The target is a bacterial DUF1643 domain-containing protein.

Target sequence: MDYLPICNETGKPQGGHRFVLEQPGEKMLLVVGLNPSNADETHPDLTMHKVMGFAEGGGYDGFAMLNLSSERATDKWSLSATLDEPMHRKNLDVAADLLQRYPTADILVAFGNDISAKPYLKRCFRDLYDVLRTSRGQWFQIGKLTVKGNPRHPLYARYDWGLVPFKVKKYMTKLK

Starting minibinder sequence: MSEEELIFELYDYFVEIFQDAIDYLFFDSDDDDDDFDDDDDDADDFYENVMYYFFKIFNKLLRLL

Backbone model:
Amino acid sequence: MDYLPICNETGKPQGGHRFVLEQPGEKMLLVVGLNPSNADETHPDLTMHKVMGFAEGGGYDGFAMLNLSSERATDKWSLSATLDEPMHRKNLDVAADLLQRYPTADILVAFGNDISAKPYLKRCFRDLYDVLRTSRGQWFQIGKLTVKGNPRHPLYARYDWGLVPFKVKKYMTKLK
Amino acid sequence: MSEEELIFELYDYFVEIFQDAIDYLFFDSDDDDDDFDDDDDDADDFYENVMYYFFKIFNKLLRLL
């Protein structure tokens, strides 16, 4: 598929927030990553390249890239020590708006083991889940869960592992 | 093919062959083990740590374009 997304972001250039990269299609895949890196409406990064590959392989012609944290960082260890509460609220509002526009979108959970990198990231997923669970679509993961029981990040996965059902309710019972 | 597209194709190819190498080194192809144990944990950690550094290298290549 061509790379033609719309980017919703603020606070550029350094330390900014990206809430979504959205490319509308008839069959939508909403993807939940860890945090945004360098991708914008003009230039995909490696993560977006992989996400587009998984979306094509699953028969999707549109996508929306969401994240647990909206804070841009190329190094996950550079994420802020505390959660920016106004930005987190906006991240949730953007996700809610997506579901109003794509109420049957399927959801790919793909944040990897780094959900444990900061204590607030698990809360971010709990809050996103409360929004995303209103979708009538199906929940997916890439291949098998990691050894630590987390959904795999697209950067570390082969396309031929495919999208398989993600037992989100079971995962939430283990998320502290 | 653009330089960006080449970097993406090389990254995809590297993910494929490196995963095959990990499977060969840590898991016999005849030993289809669905259970996790200490060896599985070590292999998964090693794979992700190495892939993180390769991701950073390829990401820097993209920024140099």

All structures and effects on binding described here were predicted by a model, and none was measured in the laboratory.

## Round 1

Asp23Glu + Ala43Ile vs. the starting design: predicted stronger. Neither binder position, 23 in helix 1 or 43 in helix 2, made steady contact with the target before or after. Binder Asp41 gained a salt bridge to target Lys148, but the contacts did not show how either change helped. The pair was kept as the new baseline.

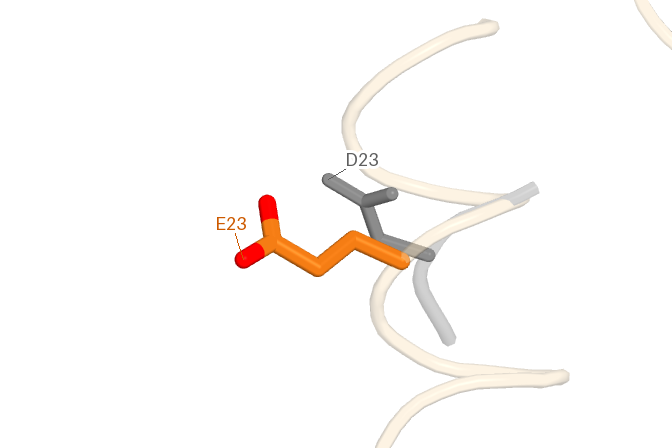
Asp23Glu, with the old side chain gray and the new one orange; target residues, blue in close-ups, are too distant to appear here. The close-ups each come from a single predicted structure, whose polar contacts are dashed; the text counts only contacts that most of the models share.

## Round 2

Relative to the baseline, Phe8Tyr + Gln19Met was predicted to bind worse. In helix 1, Tyr8 kept the phenylalanine's contacts with target Pro44, Asp45, Leu46 and His49 and added a hydrogen bond to the Pro44 backbone. Met19 lay against target Arg158 and Trp161, as glutamine had. These contacts left the decline unexplained, and the pair was dropped.

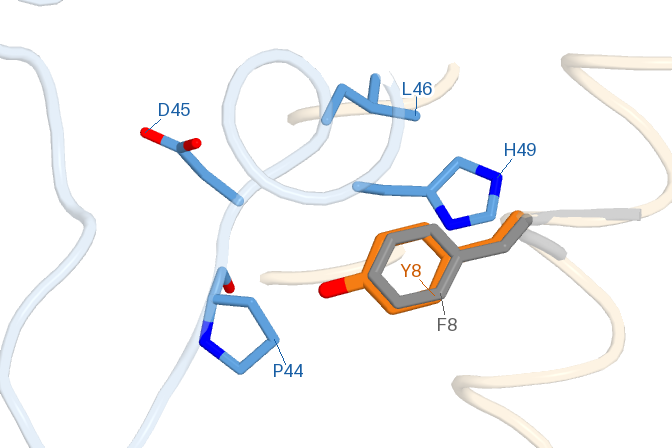
Phe8Tyr beside target Pro44, Asp45, Leu46 and His49.

## Round 3

Glu48Ser + Phe58Tyr appeared to impair modelled binding severely. In helix 2, Glu48 had hydrogen-bonded to target Asn113, paired with Arg152 and rested on Tyr156, whereas the short serine held none of them. Tyr58 made fuller contact with target Leu46 than phenylalanine had. The emptied site at 48 seemed the likelier cause, though it was not tested alone. Neither change was kept.

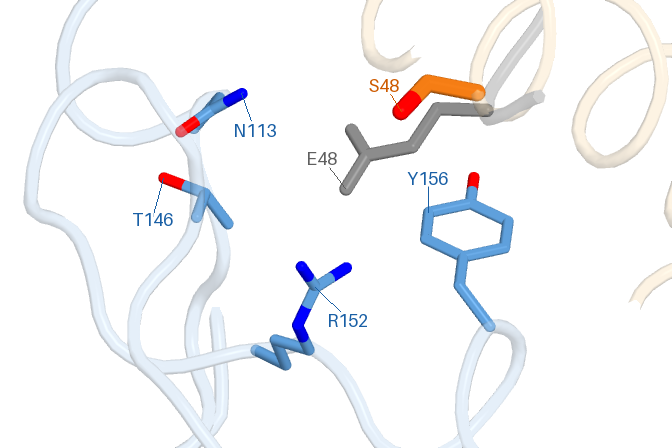
Glu48Ser with target Asn113, Thr146, Arg152 and Tyr156.

## Round 4

By prediction, Gln19Lys + Asp45Ser left the binder holding the target less tightly. Lys19 still met target Arg158 and Trp161, but put a positive charge beside the arginine. Ser45 gave up the aspartate's salt bridge to target Lys148, and binder Asp41 lost its own bridge to that lysine. Both changes plausibly worsened the charge match with this basic surface, and the baseline stood.

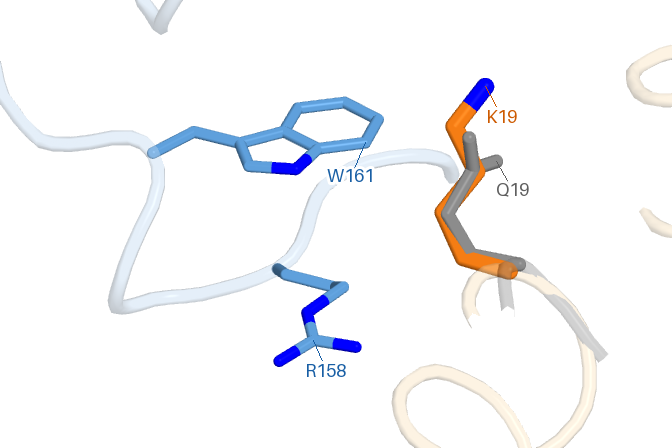
Gln19Lys next to target Arg158 and Trp161.

## Round 5

Glu48Ile + Phe55Tyr vs. the baseline: computed to be stronger. Ile48 lost the glutamate's polar links to target Asn113 and Arg152 but, unlike serine, stayed against Tyr156. This suggested that covering the aromatic ring mattered more than charge here. Further along helix 2, Tyr55 preserved the contacts with target Leu46 and Leu155. The credit could not be divided, and both changes entered the baseline.

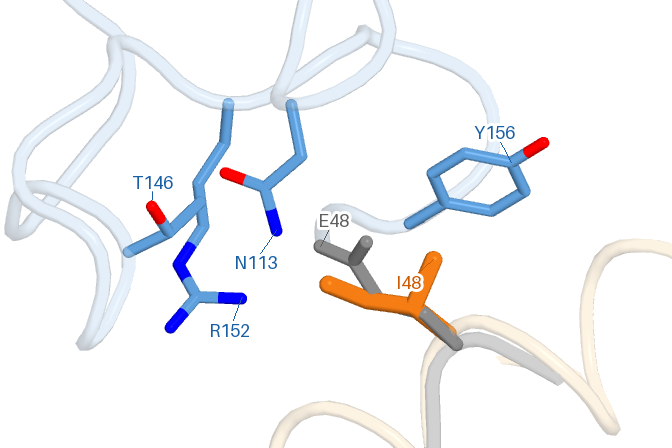
Glu48Ile with target Asn113, Thr146, Arg152 and Tyr156.

## Round 6

Relative to the baseline, Glu4Tyr + Phe8Tyr was expected to bind about the same. Near the start of helix 1, position 4 shifted its contact from target Pro44 to His43. Tyr8 hydrogen-bonded to the target's Pro44 backbone and stayed against Pro44 and His49, but left Asp45 and Leu46. Gains and losses may have cancelled, and the pair was not adopted.

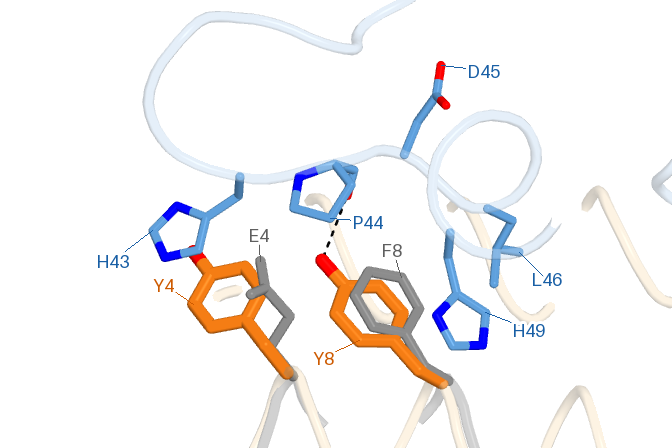
Glu4Tyr + Phe8Tyr near target His43, Pro44, Asp45, Leu46 and His49.

## Round 7

Phe8Asn + Tyr52Asn appeared to weaken predicted binding greatly. Asn8 retained target His49 but lost Pro44, Asp45 and Leu46. In helix 2, Asn52 remained against target Tyr156 and hydrogen-bonded to it, whereas tyrosine had bonded to target Asp75. Replacing large rings with small amides probably cost nonpolar contact, most visibly at position 8. Both changes were discarded.

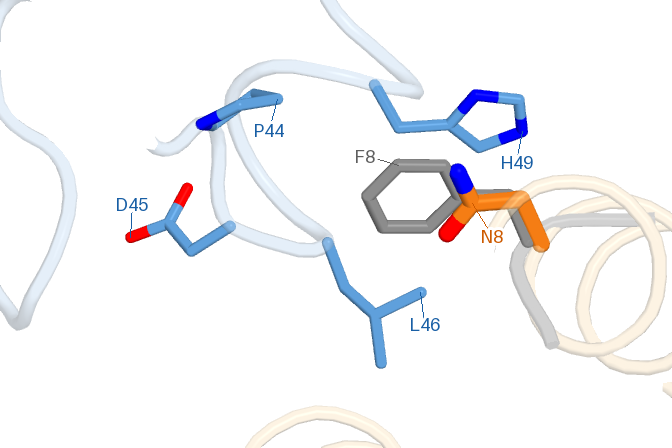
Phe8Asn beside target Pro44, Asp45, Leu46 and His49.

## Round 8

In the model, Gln19Met + Asp44Glu left the binder holding the target more tightly. Met19 stayed against target Arg158 and Trp161. In helix 2, Glu44 kept the aspartate's salt bridge to target Arg152 and its contact and backbone hydrogen bond with Val147, while also reaching Thr146.

Elsewhere, binder Tyr47 switched its hydrogen bond from the target's Tyr156 backbone to Arg152, and binder Arg63 gained one to target Asn38. Binder Asp12 lost its bridge to target Lys50, and binder Val15 left target Arg158. Since Met19 had also been in the weaker pair of round 2, the longer acid seemed the likelier contributor. Both changes were carried forward.

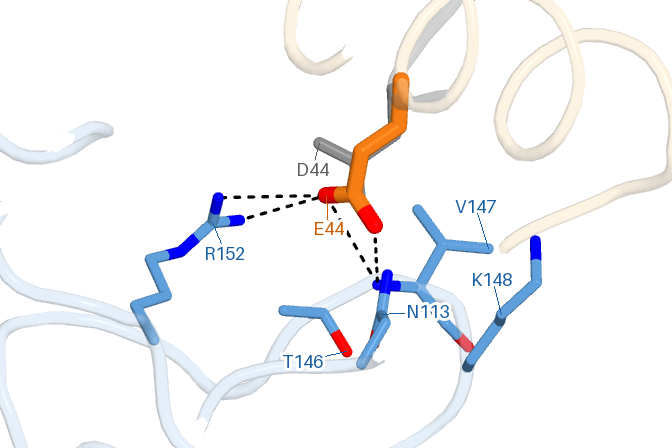
Asp44Glu with target Thr146, Val147, Lys148 and Arg152.

## Round 9

Glu4Tyr + Phe8Tyr vs. the updated baseline: predicted roughly equivalent. Tyr4 again traded target Pro44 for His43, and Tyr8 again exchanged target Asp45 and Leu46 for a bond to the Pro44 backbone. Binder Arg63 also lost its bond to target Asn38. With no evident net gain, the pair was set aside.

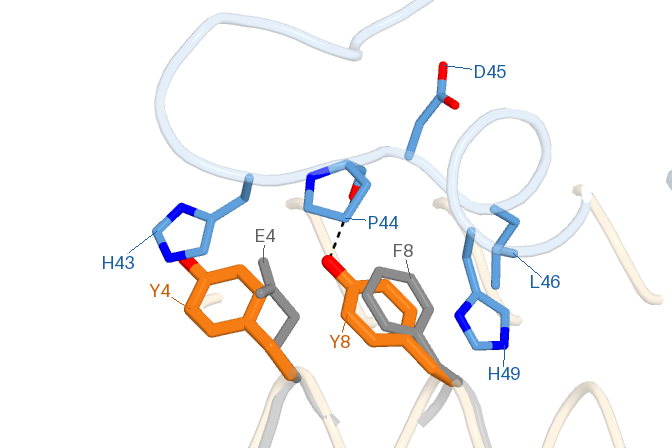
Glu4Tyr + Phe8Tyr alongside target His43, Pro44, Asp45, Leu46 and His49.

## Round 10

Relative to the baseline, Glu16Asp + Asp41Glu was computed to bind about equally well. In helix 1, Glu16 had only grazed target Arg158, while Asp16 formed a salt bridge and, through its backbone, a hydrogen bond with it. In helix 2, Glu41 touched target Val147 and Lys148 but lost the bridge to the lysine. Binder Asp12 and Val15 recovered their earlier contacts, while binder Glu4 left target Pro44. The exchanges seemed to balance, and the baseline stayed.

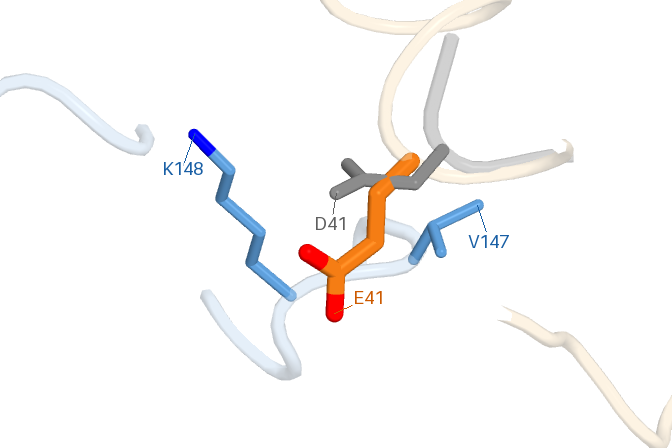
Asp41Glu beside target Val147 and Lys148.

## Round 11

Asn59Gln + Arg63Asn appeared to have essentially no effect on modelled binding. Near the end of helix 2, Asn59 had brushed target Asn38, Leu46 and Thr74, and the longer glutamine settled against Asp45 and hydrogen-bonded to the Leu46 backbone. The shorter Asn63 lost the arginine's bond to target Asn38, perhaps offsetting that gain. Neither was retained.

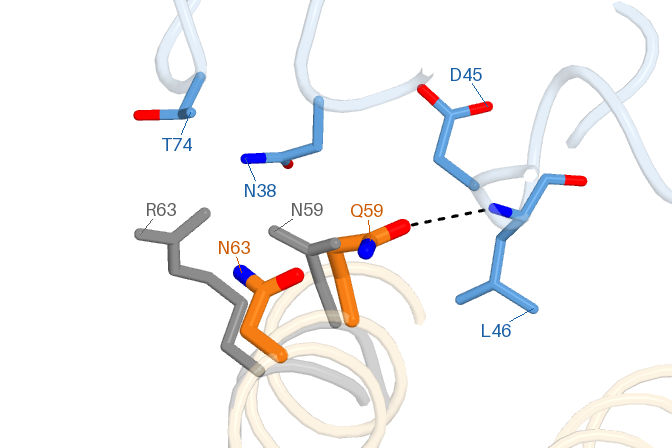
Asn59Gln + Arg63Asn with target Asn38, Asp45, Leu46 and Thr74.

## Round 12

Phe8Tyr + Phe58Leu was expected to leave the binder less tightly bound. Tyr8 once more bonded to the target's Pro44 backbone at the expense of Asp45 and Leu46, while position 58 only skimmed target Leu46 with either side chain. Binder Glu4 lost target Pro44, although binder Asn59 and Arg63 gained contacts with target Asn38. Thinner cover around target Leu46 was a possible cause, but neither change was isolated. The pair was dropped.

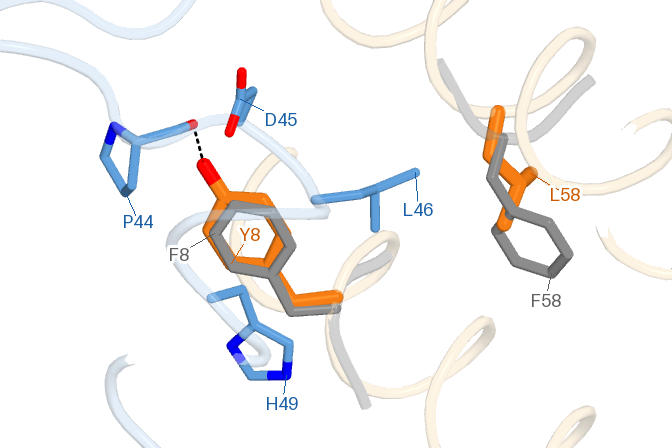
Phe8Tyr + Phe58Leu near target Pro44, Asp45, Leu46 and His49.

## Round 13

Glu16Ser + Arg63His vs. the baseline: about equivalent in the prediction. The Ser16 backbone hydrogen-bonded to target Arg158, which required no acidic side chain, and His63 lay against target Asn38 while preserving the bond there. Binder Asp12, Val15 and Met19 gained contacts with target Lys50, Ala157 and Tyr156 respectively, but binder Tyr47 lost its bond to target Arg152. Both changed positions seemed tolerant, and the baseline stood.

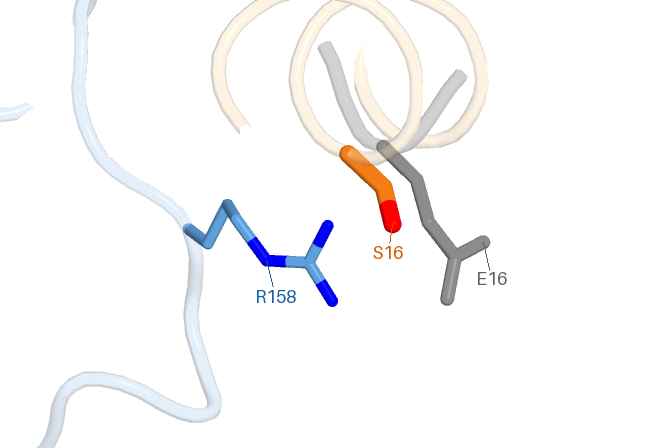
Glu16Ser next to target Arg158.

## Round 14

Relative to the baseline, Phe36Lys + Glu44Asp was predicted to bind worse. In the binder's loop, Phe36 had leaned on target Val147, whereas lysine found no lasting partner. Asp44 no longer reached target Thr146. Binder Tyr47 returned from target Arg152 to Tyr156, and binder Glu16 met target Arg158, while binder Asp41 and Arg63 lost their links to target Lys148 and Asn38. The result fitted a preference for glutamate at 44, though the lost ring could also explain it. Neither change was kept.

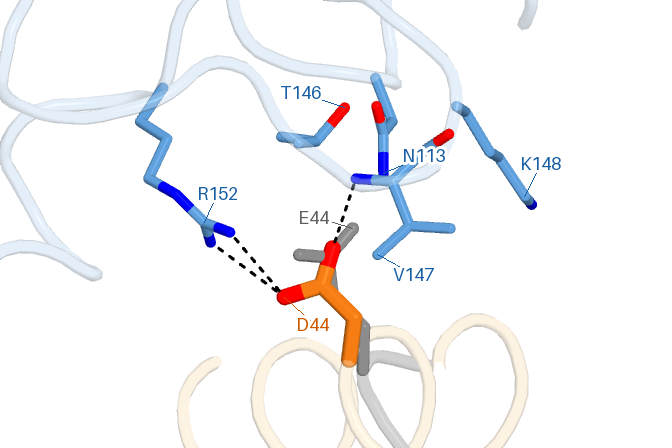
Glu44Asp with target Thr146, Val147, Lys148 and Arg152.

## Round 15

Ile48Pro + Leu62Met appeared to impair computed binding sharply. Pro48 kept only a faint contact with target Tyr156, and proline, lacking a backbone amide hydrogen, may have disrupted helix 2. Met62 lost the leucine's contact with target Leu46 and scarcely reached Pro44. The links from binder Asp41 to target Lys148 and binder Arg63 to target Asn38 also disappeared. Both changes were discarded.

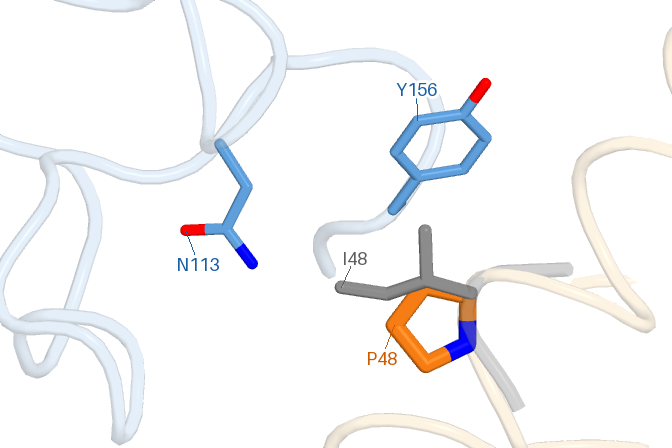
Ile48Pro beside target Asn113 and Tyr156.

## Round 16

By prediction, Asp32Arg + Tyr47Gln left the binder holding the target about as tightly. Loop position 32 had no lasting target contact with either charge. In helix 2, Gln47 lost the tyrosine's hydrogen bond to target Arg152 and only grazed that residue and Tyr156, while binder Arg63 lost its bond to target Asn38. Those bonds therefore seemed dispensable. The baseline was unchanged.

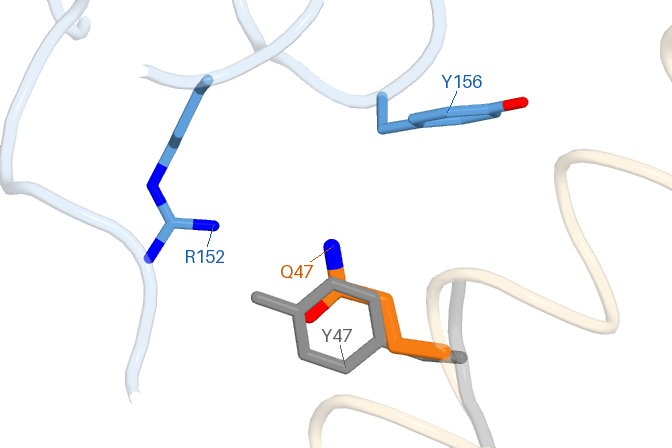
Tyr47Gln near target Arg152 and Tyr156.

## Final design

The best design came from round 8 and carried Gln19Met + Asp23Glu + Ala43Ile + Asp44Glu + Glu48Ile + Phe55Tyr. It was predicted to bind far better than the start, with a confidently modelled interface. In that final model, binder Glu23 formed a salt bridge to target Arg158 that had not been evident in round 1.

Final sequence: MSEEELIFELYDYFVEIFMDAIEYLFFDSDDDDDDFDDDDDDIEDFYINVMYYFYKIFNKLLRLL

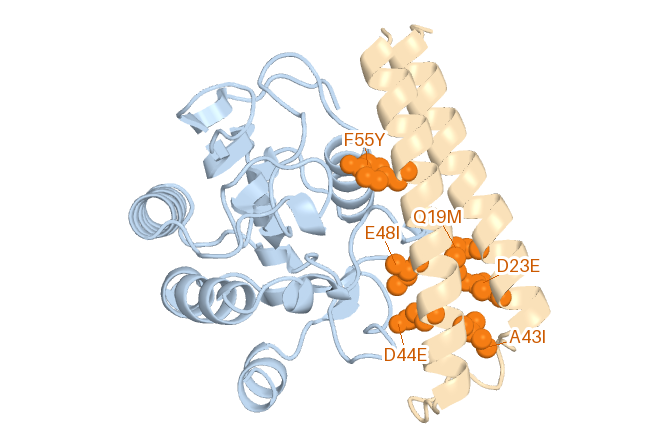
The whole final complex, with the target pale blue, the binder pale orange and side chains that differ from the start as orange spheres.

## What the predictions favored

The predictions favored large nonpolar or aromatic side chains over the target's Leu46, Leu155 and Tyr156. Binder Phe8, Tyr11, Tyr55 and Leu62 surrounded target Leu46, with both tyrosines also reaching Leu155, while binder Ile48, Met51 and Tyr52 covered target Tyr156. Binder Met19 lay against target Arg158 and Trp161, and binder Phe36 against target Val147.

They also favored acids facing the target's basic residues: binder Asp20 and Glu23 at Arg158, Asp41 and Asp45 at Lys148, and position 44, probably best as glutamate, at Arg152. Binder Asp12 supplied hydrogen bonds to target His49 and Tyr159. Because changes came in pairs and some positions were never varied, these individual preferences remained inferences.

Binder positions 16, 47, 59 and 63 tolerated the changes tried, and an added hydrogen bond, as with Tyr8, did not ensure a predicted gain. The predictions argued against small polar residues at 8, 48 and 52, proline within helix 2, uncovering target Leu46, and adding lysine at 19 or 36 or removing the acid at 45 beside the target's basic surface.